Q: The target is a YCII-related domain-containing protein: MKYVLMFVDTEEFQKEMAAMTDEERARAIRQVEQWFADHADKIGAGSKLQSPDTATTVRLPRDGGEPVITDGPFVEGKEVVSGFCEIEVADLDEALRMVRTWPACPTVEIRPVQTMPPGR

The starting binder is a nanobody, numbered sequentially along its chain: EVQLVESGGGVVQPGGSLRLSCAASGSISGLGLMYWYRQAAGIERELIATITSDGSTEYVDSVKGRFTISRDNSENTMYLQMNSLRAEDTGLYYCAAMYFTEEGYSMYWGQGTLVTVSS

Computed backbone of the complex, before any changes:
Amino acid sequence: MKYVLMFVDTEEFQKEMAAMTDEERARAIRQVEQWFADHADKIGAGSKLQSPDTATTVRLPRDGGEPVITDGPFVEGKEVVSGFCEIEVADLDEALRMVRTWPACPTVEIRPVQTMPPGR
Amino acid sequence: EVQLVESGGGVVQPGGSLRLSCAASGSISGLGLMYWYRQAAGIERELIATITSDGSTEYVDSVKGRFTISRDNSENTMYLQMNSLRAEDTGLYYCAAMYFTEEGYSMYWGQGTLVTVSS
């Protein structure tokens, strides 16, 4: 089964990262690298996203009128999606086992990918 | 931006050897975990080997003992030594890399190099 992991930063986590020494930061990066290495057979595409203040939100009117374009993310809040990856695992229990060892941001959302049946 | 270029693919008889190279260029400070994948016709791409920035390696069972991944960080190049090749090793071989910085991570893919094992 395919899932998307969404990594979610909190304001507190961002402050923790900003306060890290260079050595602490290097260790944190190596921990993330090791997590990806430990699960490399299950992980597909993924990327870290830039800050939400780089986002552009487009709202498309249902009547076909002009789009409304605003700076920033579509949801304003203290928690922000900061990255994602796709995983291929047997079930949610396996996904949970992977995520339990995630060494960085405090929140990870696991979302199943809707799949099309074969031969359809 | 990181760019990956594979080379070293070709045609080889069963039992033969090949060495693949993956050269990384561009903004390569922060280059971390590197991978070899392969894709046979009509099959999904499969991971075959990984190597971390400090040189730790992992392999899938089907290639253990036959394939060796290595990297030369001074040349920003990863290698795959393939020995005792079998017909089932035929496919398109891709390198990939996870680039890690203080600000995050991104995955990059090469274009692939073809390996054909045939008598």

A: All the structures and outcomes here are computed predictions, and none has been verified by measurement.

Q: The first trial is E58K in the binder's CDR2, where the glutamate has no steady contact with the target. Does it improve binding, or is it a liability?

A: It's predicted to improve binding. The lysine hydrogen-bonds to the backbone of target D38, and with target D41 also nearby, a positive charge probably suits this acidic patch. This design becomes the parent, the running best that later swaps are made on and compared with.

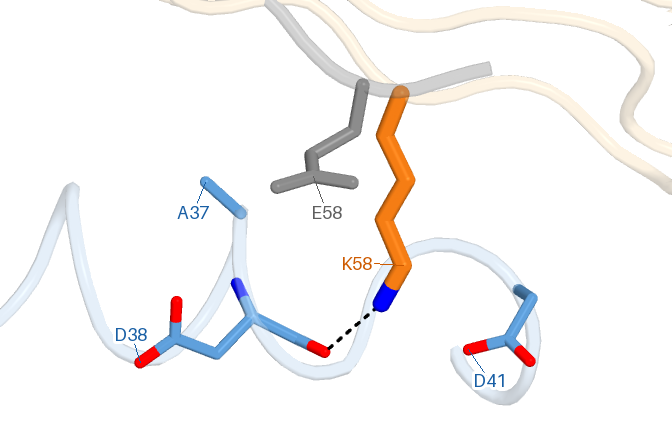
E58K beside target A37, D38 and D41, with the old side chain gray, the new one orange and target residues blue. Each close-up shows one of several predicted models, with close polar atoms joined by dashes; some don't hold up in repeat predictions, and the text doesn't count them.

Q: In CDR3, F100 rests against target V32, E33 and F36, while E103 grazes target K48. How's binding affected by F100R+E103T?

A: Negatively, in the prediction. No reliable pose emerges, so the new contacts are unknown. Arginine may be a poor substitute for a ring on that largely nonpolar helix face, but the two swaps can't be separated.

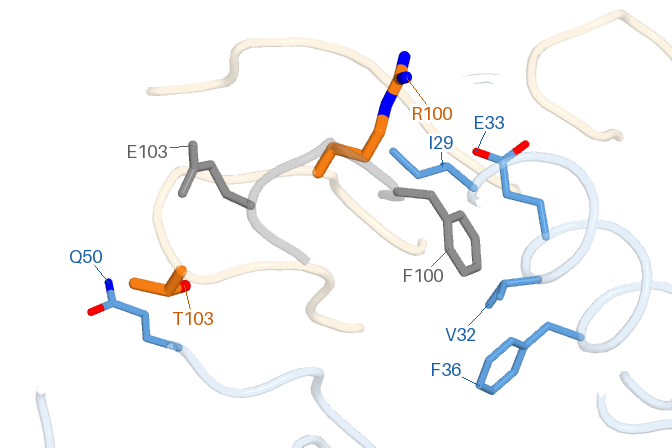
F100R+E103T with target I29, V32, E33 and F36.

Q: Binder T101 brushes target I29. Binder Y105 lies against target F36, S47 and K48, and shares a backbone-to-backbone hydrogen bond with K48. Would T101L+Y105L hurt how this binder sticks to the target?

A: Yes, it's predicted to hurt badly. The binder can't be placed with confidence, so contacts offer no explanation, and either leucine could be responsible.

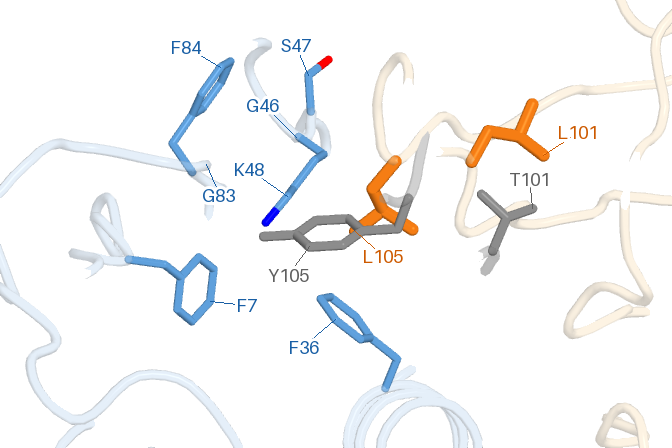
T101L+Y105L with target F7, F36, S47 and K48.

Q: Y105D+S106T replaces the same tyrosine and its neighbor, which skims target G46 and S47. Is that an improvement or a liability?

A: Neither; it's predicted to be neutral, and the parent stays. D105 keeps contact only with target K48, and T106 has no steady partner. The tyrosine ring seems dispensable in this parent, so its loss alone probably doesn't explain the previous trial.

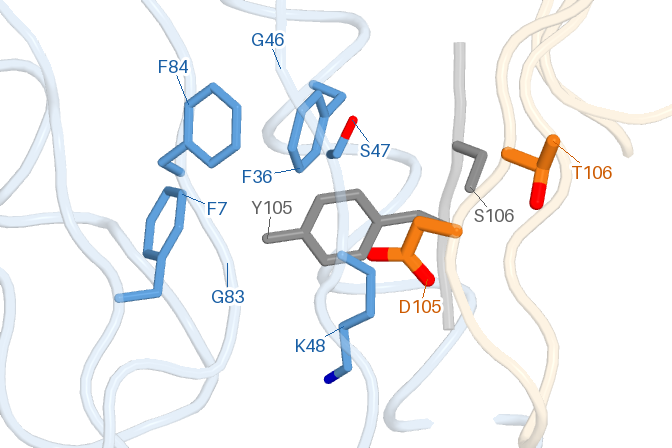
Y105D+S106T with target F36, G46, S47 and K48.

Q: T50 in CDR2 just reaches target A40. How's binding affected by T50V+Y105S, which again takes the ring away from target F36, S47 and K48?

A: It isn't, really, as modelled. S105 only brushes target K48, while V50 settles against target A37 and A40, and binder K58 gains a salt bridge to target D41. Other packing shifts too, with binder Y35 losing its hold on target A40. Gains and losses may cancel, and the parent stays.

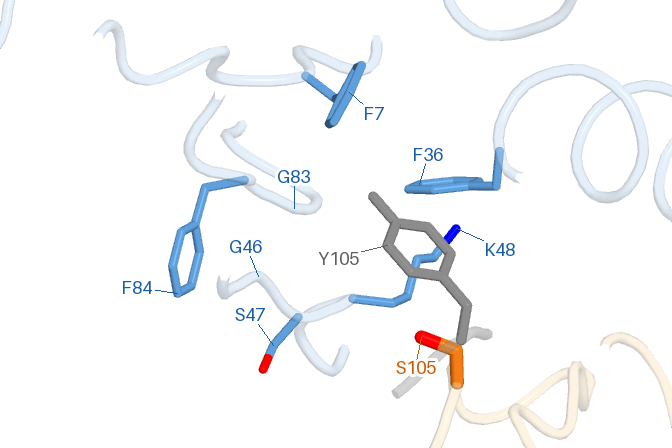
Y105S with target F36, S47 and K48.

Q: M98 in CDR3 leans on target F36. Would M98R hurt binding?

A: No, it's predicted to help a great deal, and this becomes the parent. Arginine keeps the F36 contact and adds a hydrogen bond to the backbone of target G44, so it probably offers both a nonpolar stem and a well-placed donor. Binder Y105 also gains contact with target F7 and G46, trading its backbone bond with target K48 for a hydrogen bond to the backbone of target S47.

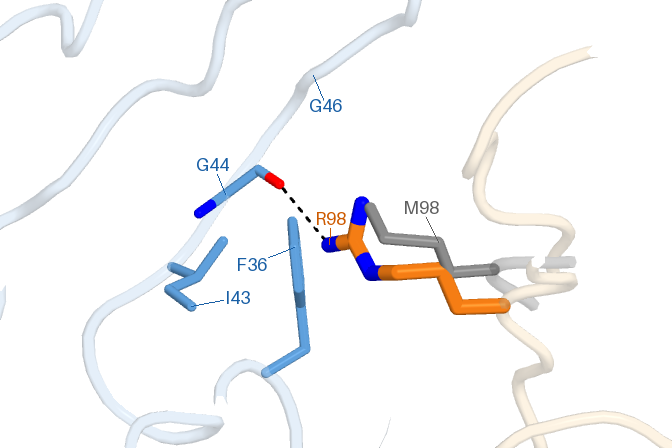
M98R with target F36, I43, G44 and G46.

Q: Binder F100 covers target V32, E33 and F36, and binder E102 forms a salt bridge with target R25. Does F100Y+E102Q improve binding, or is it a liability?

A: It's a large predicted liability. Y100 keeps target E33 and F36 but loses V32, and Q102 holds R25 by a hydrogen bond in place of the salt bridge. Reduced nonpolar contact, the missing charge or both could explain it.

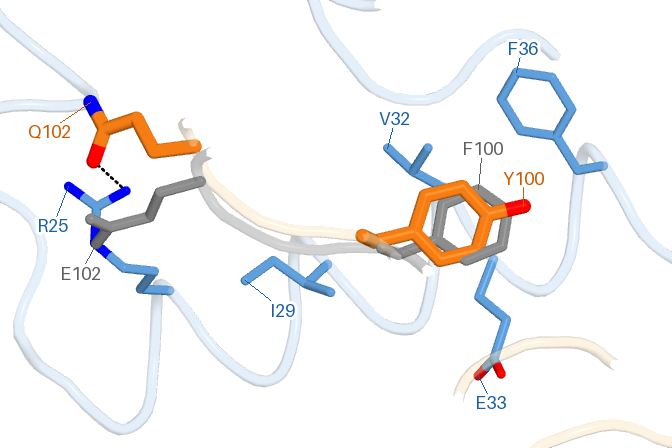
F100Y+E102Q with target R25, V32, E33 and F36.

Q: Y35 in CDR1 sits against target A40, and binder S106 lightly touches target G46 and S47. How's binding affected by Y35H+S106G?

A: Negatively, by prediction. H35 hardly reaches A40, while G106 keeps its faint contacts. Binder Y105 regains its backbone bond with target K48, but loses its packing against target G46 and its hydrogen bonds to the backbones of target S47 and F84. A smaller ring or a looser loop may outweigh a new salt bridge from binder D54 to target R30.

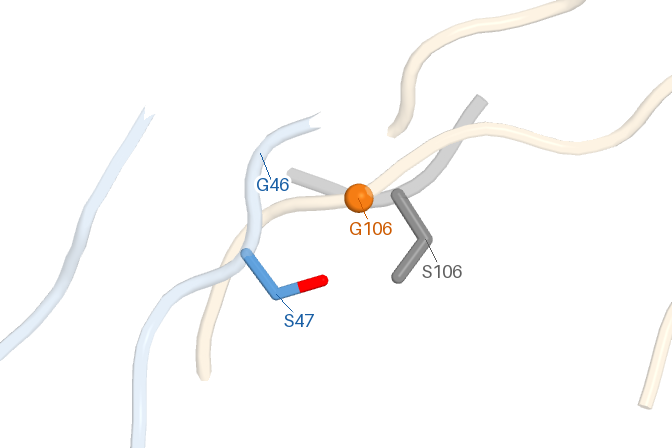
S106G with target G46 and S47.

Q: Binder R98 contacts target F36 and bonds to the backbone of target G44. Would R98F hurt how the binder sticks?

A: Yes, it's predicted to hurt a lot. Phenylalanine lies against target F36 and G46, but its ring can't donate the bond to G44. Binder Y105 also loses its bonds to target S47 and F84. Nonpolar contact alone seems unable to replace the arginine.

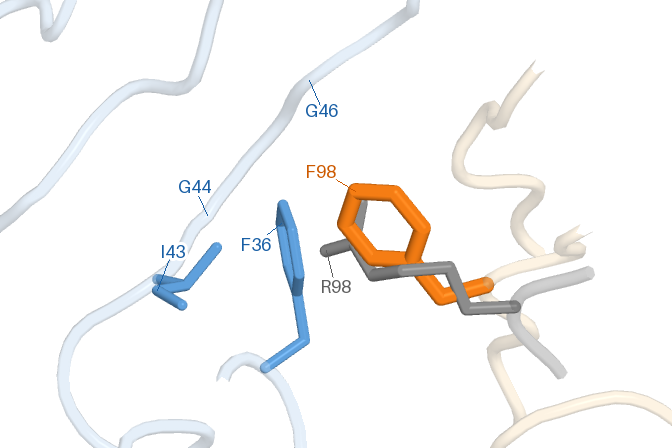
R98F with target F36, G44 and G46.

Q: In CDR3, S106 only skims target G46 and S47, and M107 has no steady target contact. Is S106E+M107K an improvement or a liability?

A: It's a predicted improvement, and the pair is carried into the new parent. E106 rests against target S47 and hydrogen-bonds to it, while K107 grazes target I43. The added bond is a plausible reason, though neither swap is tested alone.

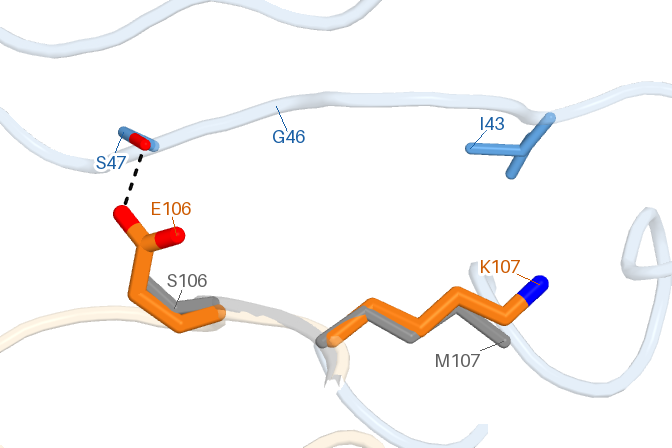
S106E+M107K with target I43, G46 and S47.

Q: Binder R98 still touches target F36 and bonds to target G44. How's binding affected by R98H?

A: Very negatively, as computed. Histidine keeps F36 but is probably too short to bond to G44. Binder Y105 also loses target F7, and binder E106 loses its bond to target S47. Methionine, phenylalanine and histidine all reach F36, which suggests that the G44 bond sets arginine apart.

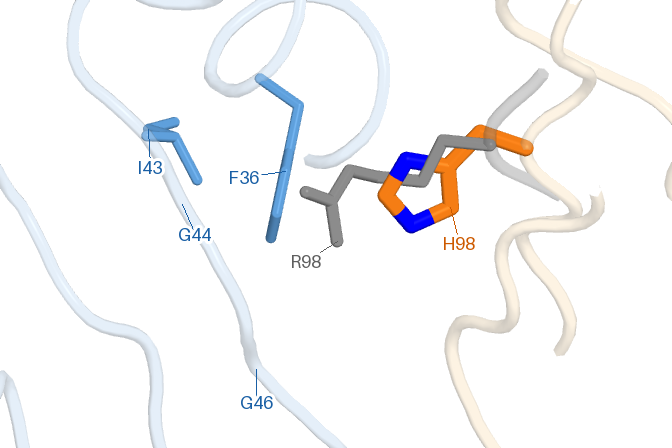
R98H with target F36, I43 and G44.

Q: S53 in CDR2 hydrogen-bonds to target E33 through both backbone and side chain. Would S53T hurt binding?

A: No, no real effect is expected. Threonine keeps both bonds, presumably because it also carries a hydroxyl and there is room for its methyl group. The parent keeps serine.

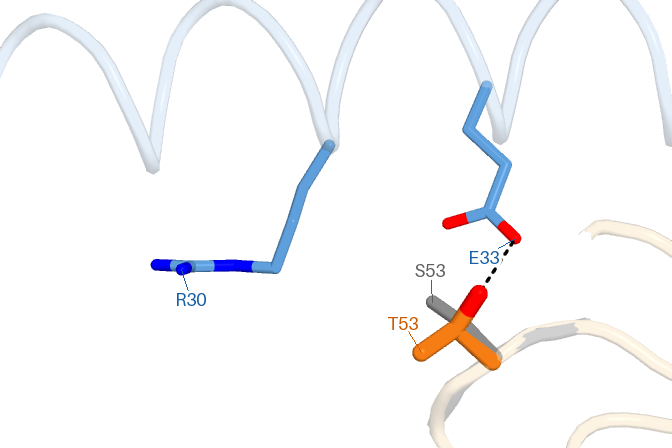
S53T with target R30 and E33.

Q: In CDR1, L31 makes no lasting target contact, and G32 brushes target E33. Does L31G+G32N improve binding, or is it a liability?

A: It's predicted to improve binding, and this becomes the parent. G31 has no steady partner either, and N32 still only brushes target E33, so the contacts don't explain the gain. A change in the loop's preferred shape is one possibility.

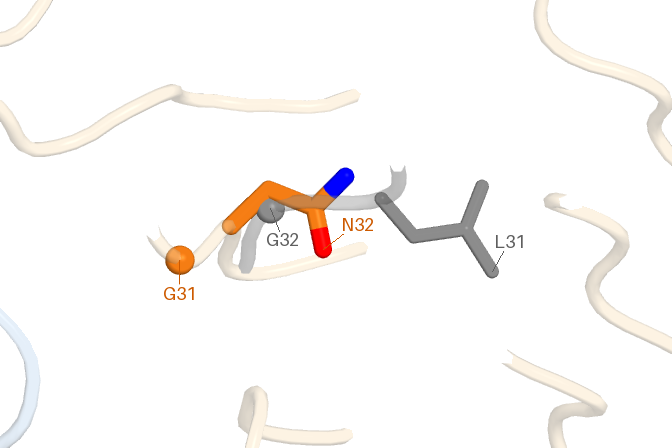
L31G+G32N, with no target residue close enough to be drawn.

Q: Given that faint contact between binder N32 and target E33, how's binding affected by N32S?

A: Hardly at all, in the prediction. Serine touches E33 just as lightly, so the previous gain seems not to require asparagine's amide. The parent keeps N32.

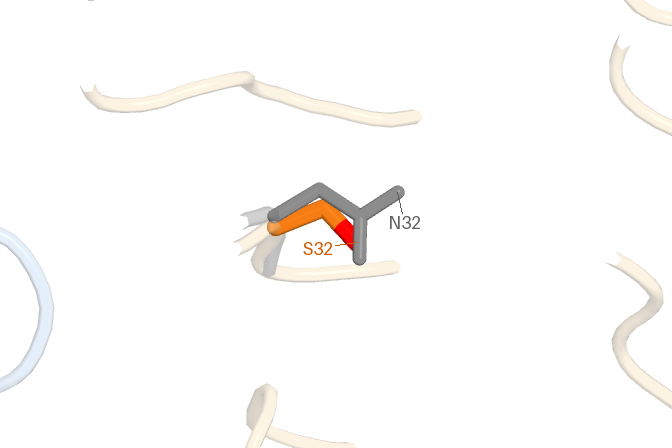
N32S, with no target residue near enough to appear.

Q: Binder S53 has two hydrogen bonds to target E33, and binder E103 just reaches target K48. Would S53E+E103W hurt how the binder sticks?

A: Yes, it's predicted to hurt. E53 loses both bonds and puts a negative charge beside target E33, while W103 still only grazes K48. The lost bonds and repulsion are a likely cause, though the tryptophan may contribute.

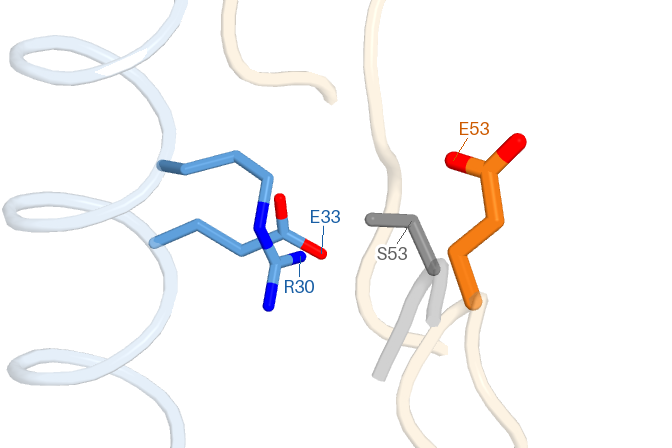
S53E with target R30 and E33.

Q: T52 in CDR2 lightly touches target R30, E33, Q34 and A37. Is T52L an improvement or a liability?

A: It's a predicted liability, even though leucine makes fuller contact with target Q34 and A37. The contacts don't account for the drop. Perhaps a small polar residue fits better this close to the helix.

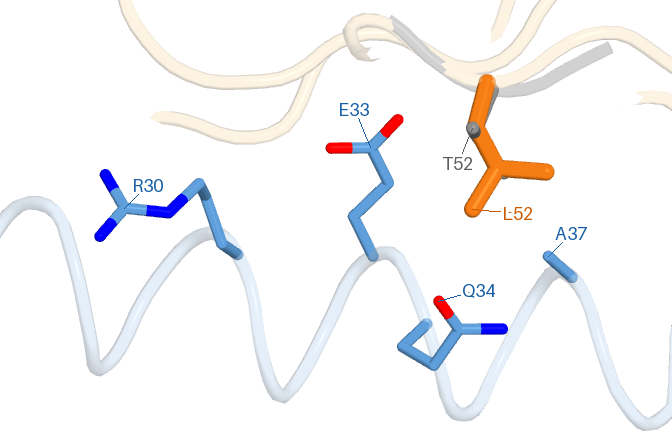
T52L with target R30, E33, Q34 and A37.

Q: Binder E102 has its salt bridge to target R25 and a backbone hydrogen bond to target K48. Binder Y105 nestles among target F7, F36, G46, S47 and K48, bonding to the backbones of S47 and F84. How's binding affected by E102D+Y105W?

A: Negatively, as modelled. The shorter D102 only skims target R25, I29 and K48. W105 reaches target G83 and the target's own W102, but loses G46 and both of tyrosine's hydrogen bonds. The wider ring apparently doesn't repay the polar contacts lost at the two positions.

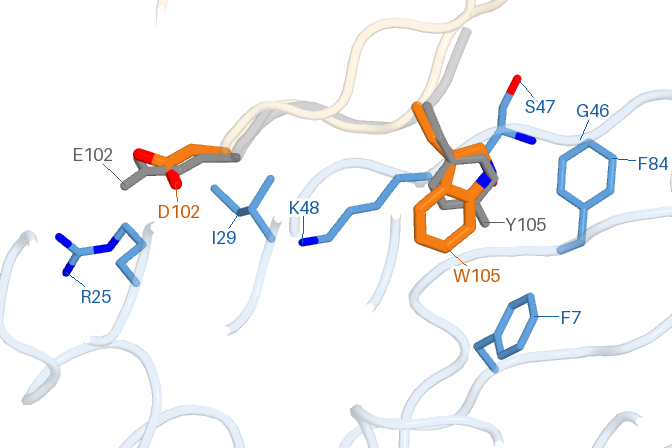
E102D+Y105W with target F7, R25, S47, K48 and F84.

Q: L33 in CDR1 rests on target F36 and A37. Would L33V+Y105W, which also replaces that doubly bonded tyrosine, hurt binding?

A: Yes, it's predicted to hurt severely. V33 touches target E33 and A37 but no longer F36. W105 again makes broad contact without tyrosine's bonds. Binder E102 loses its backbone bond to target K48, although binder R98 gains a bond to the backbone of target G46. Both swaps may cost something, since tryptophan is never tested alone here.

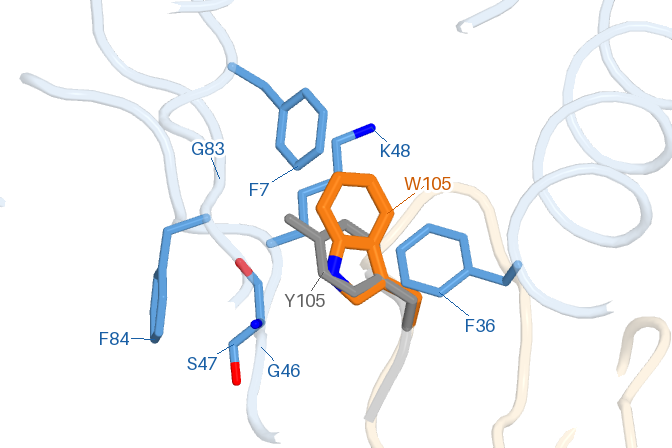
Y105W with target F7, F36, S47, K48, G83 and F84.

Q: In this parent, binder Y35 makes only glancing contact with target A40. Does Y35E improve binding, or is it a liability?

A: It's a large predicted liability. E35 touches A40 just as faintly, and binder E102 loses its backbone bond to target K48. The local contacts explain little. The ring may support the binder's own loops, or an acid may be unwelcome near this acidic stretch of the target.

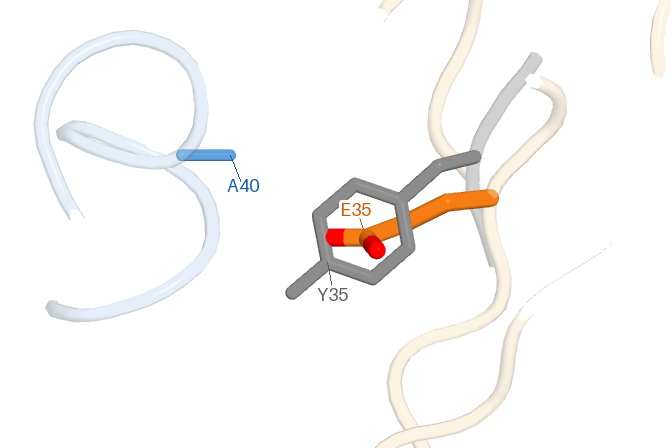
Y35E with target A40.

Q: Which design comes out best overall?

A: The one carrying L31G+G32N+E58K+M98R+S106E+M107K. It's predicted to bind far better than the start, with a confidently modelled interface.

Its sequence is: EVQLVESGGGVVQPGGSLRLSCAASGSISGGNLMYWYRQAAGIERELIATITSDGSTKYVDSVKGRFTISRDNSENTMYLQMNSLRAEDTGLYYCAARYFTEEGYEKYWGQGTLVTVSS

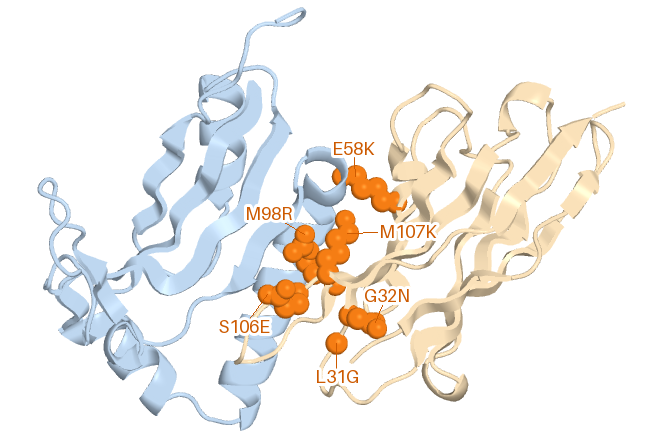
The whole final complex, with the target pale blue, the binder pale orange and side chains that differ from the start as orange spheres.

Q: What does this target want from a binder?

A: The predictions favor nonpolar cover for the target helix around F36, supplied by binder L33 and F100, with framework L47 against target A40 and D41. The clearest preference is arginine at binder position 98, which touches target F36 while bonding to the backbone of target G44. With that arginine present, binder Y105 bonds to the backbones of target S47 and F84, though smaller polar residues are tolerated there in paired swaps without it.

Around this core, they favor matched polar partners: lysine at binder 58 near target D38, a small hydroxyl residue at 53 for target E33, and glutamate at 102 for target R25. Binder D54 pairs with target R30. E106, which bonds to target S47, is favored together with K107, and G31 together with asparagine or serine at 32.

They argue against an acid at binder 35 or 58, leucine at 52, and methionine or a ring at 98. Less certainly, because the evidence comes from paired swaps, they disfavor an acid at 53, replacing F100, shortening L33 or E102, and tryptophan at 105. Extra bulk is not predicted to make up for a lost hydrogen bond at these positions.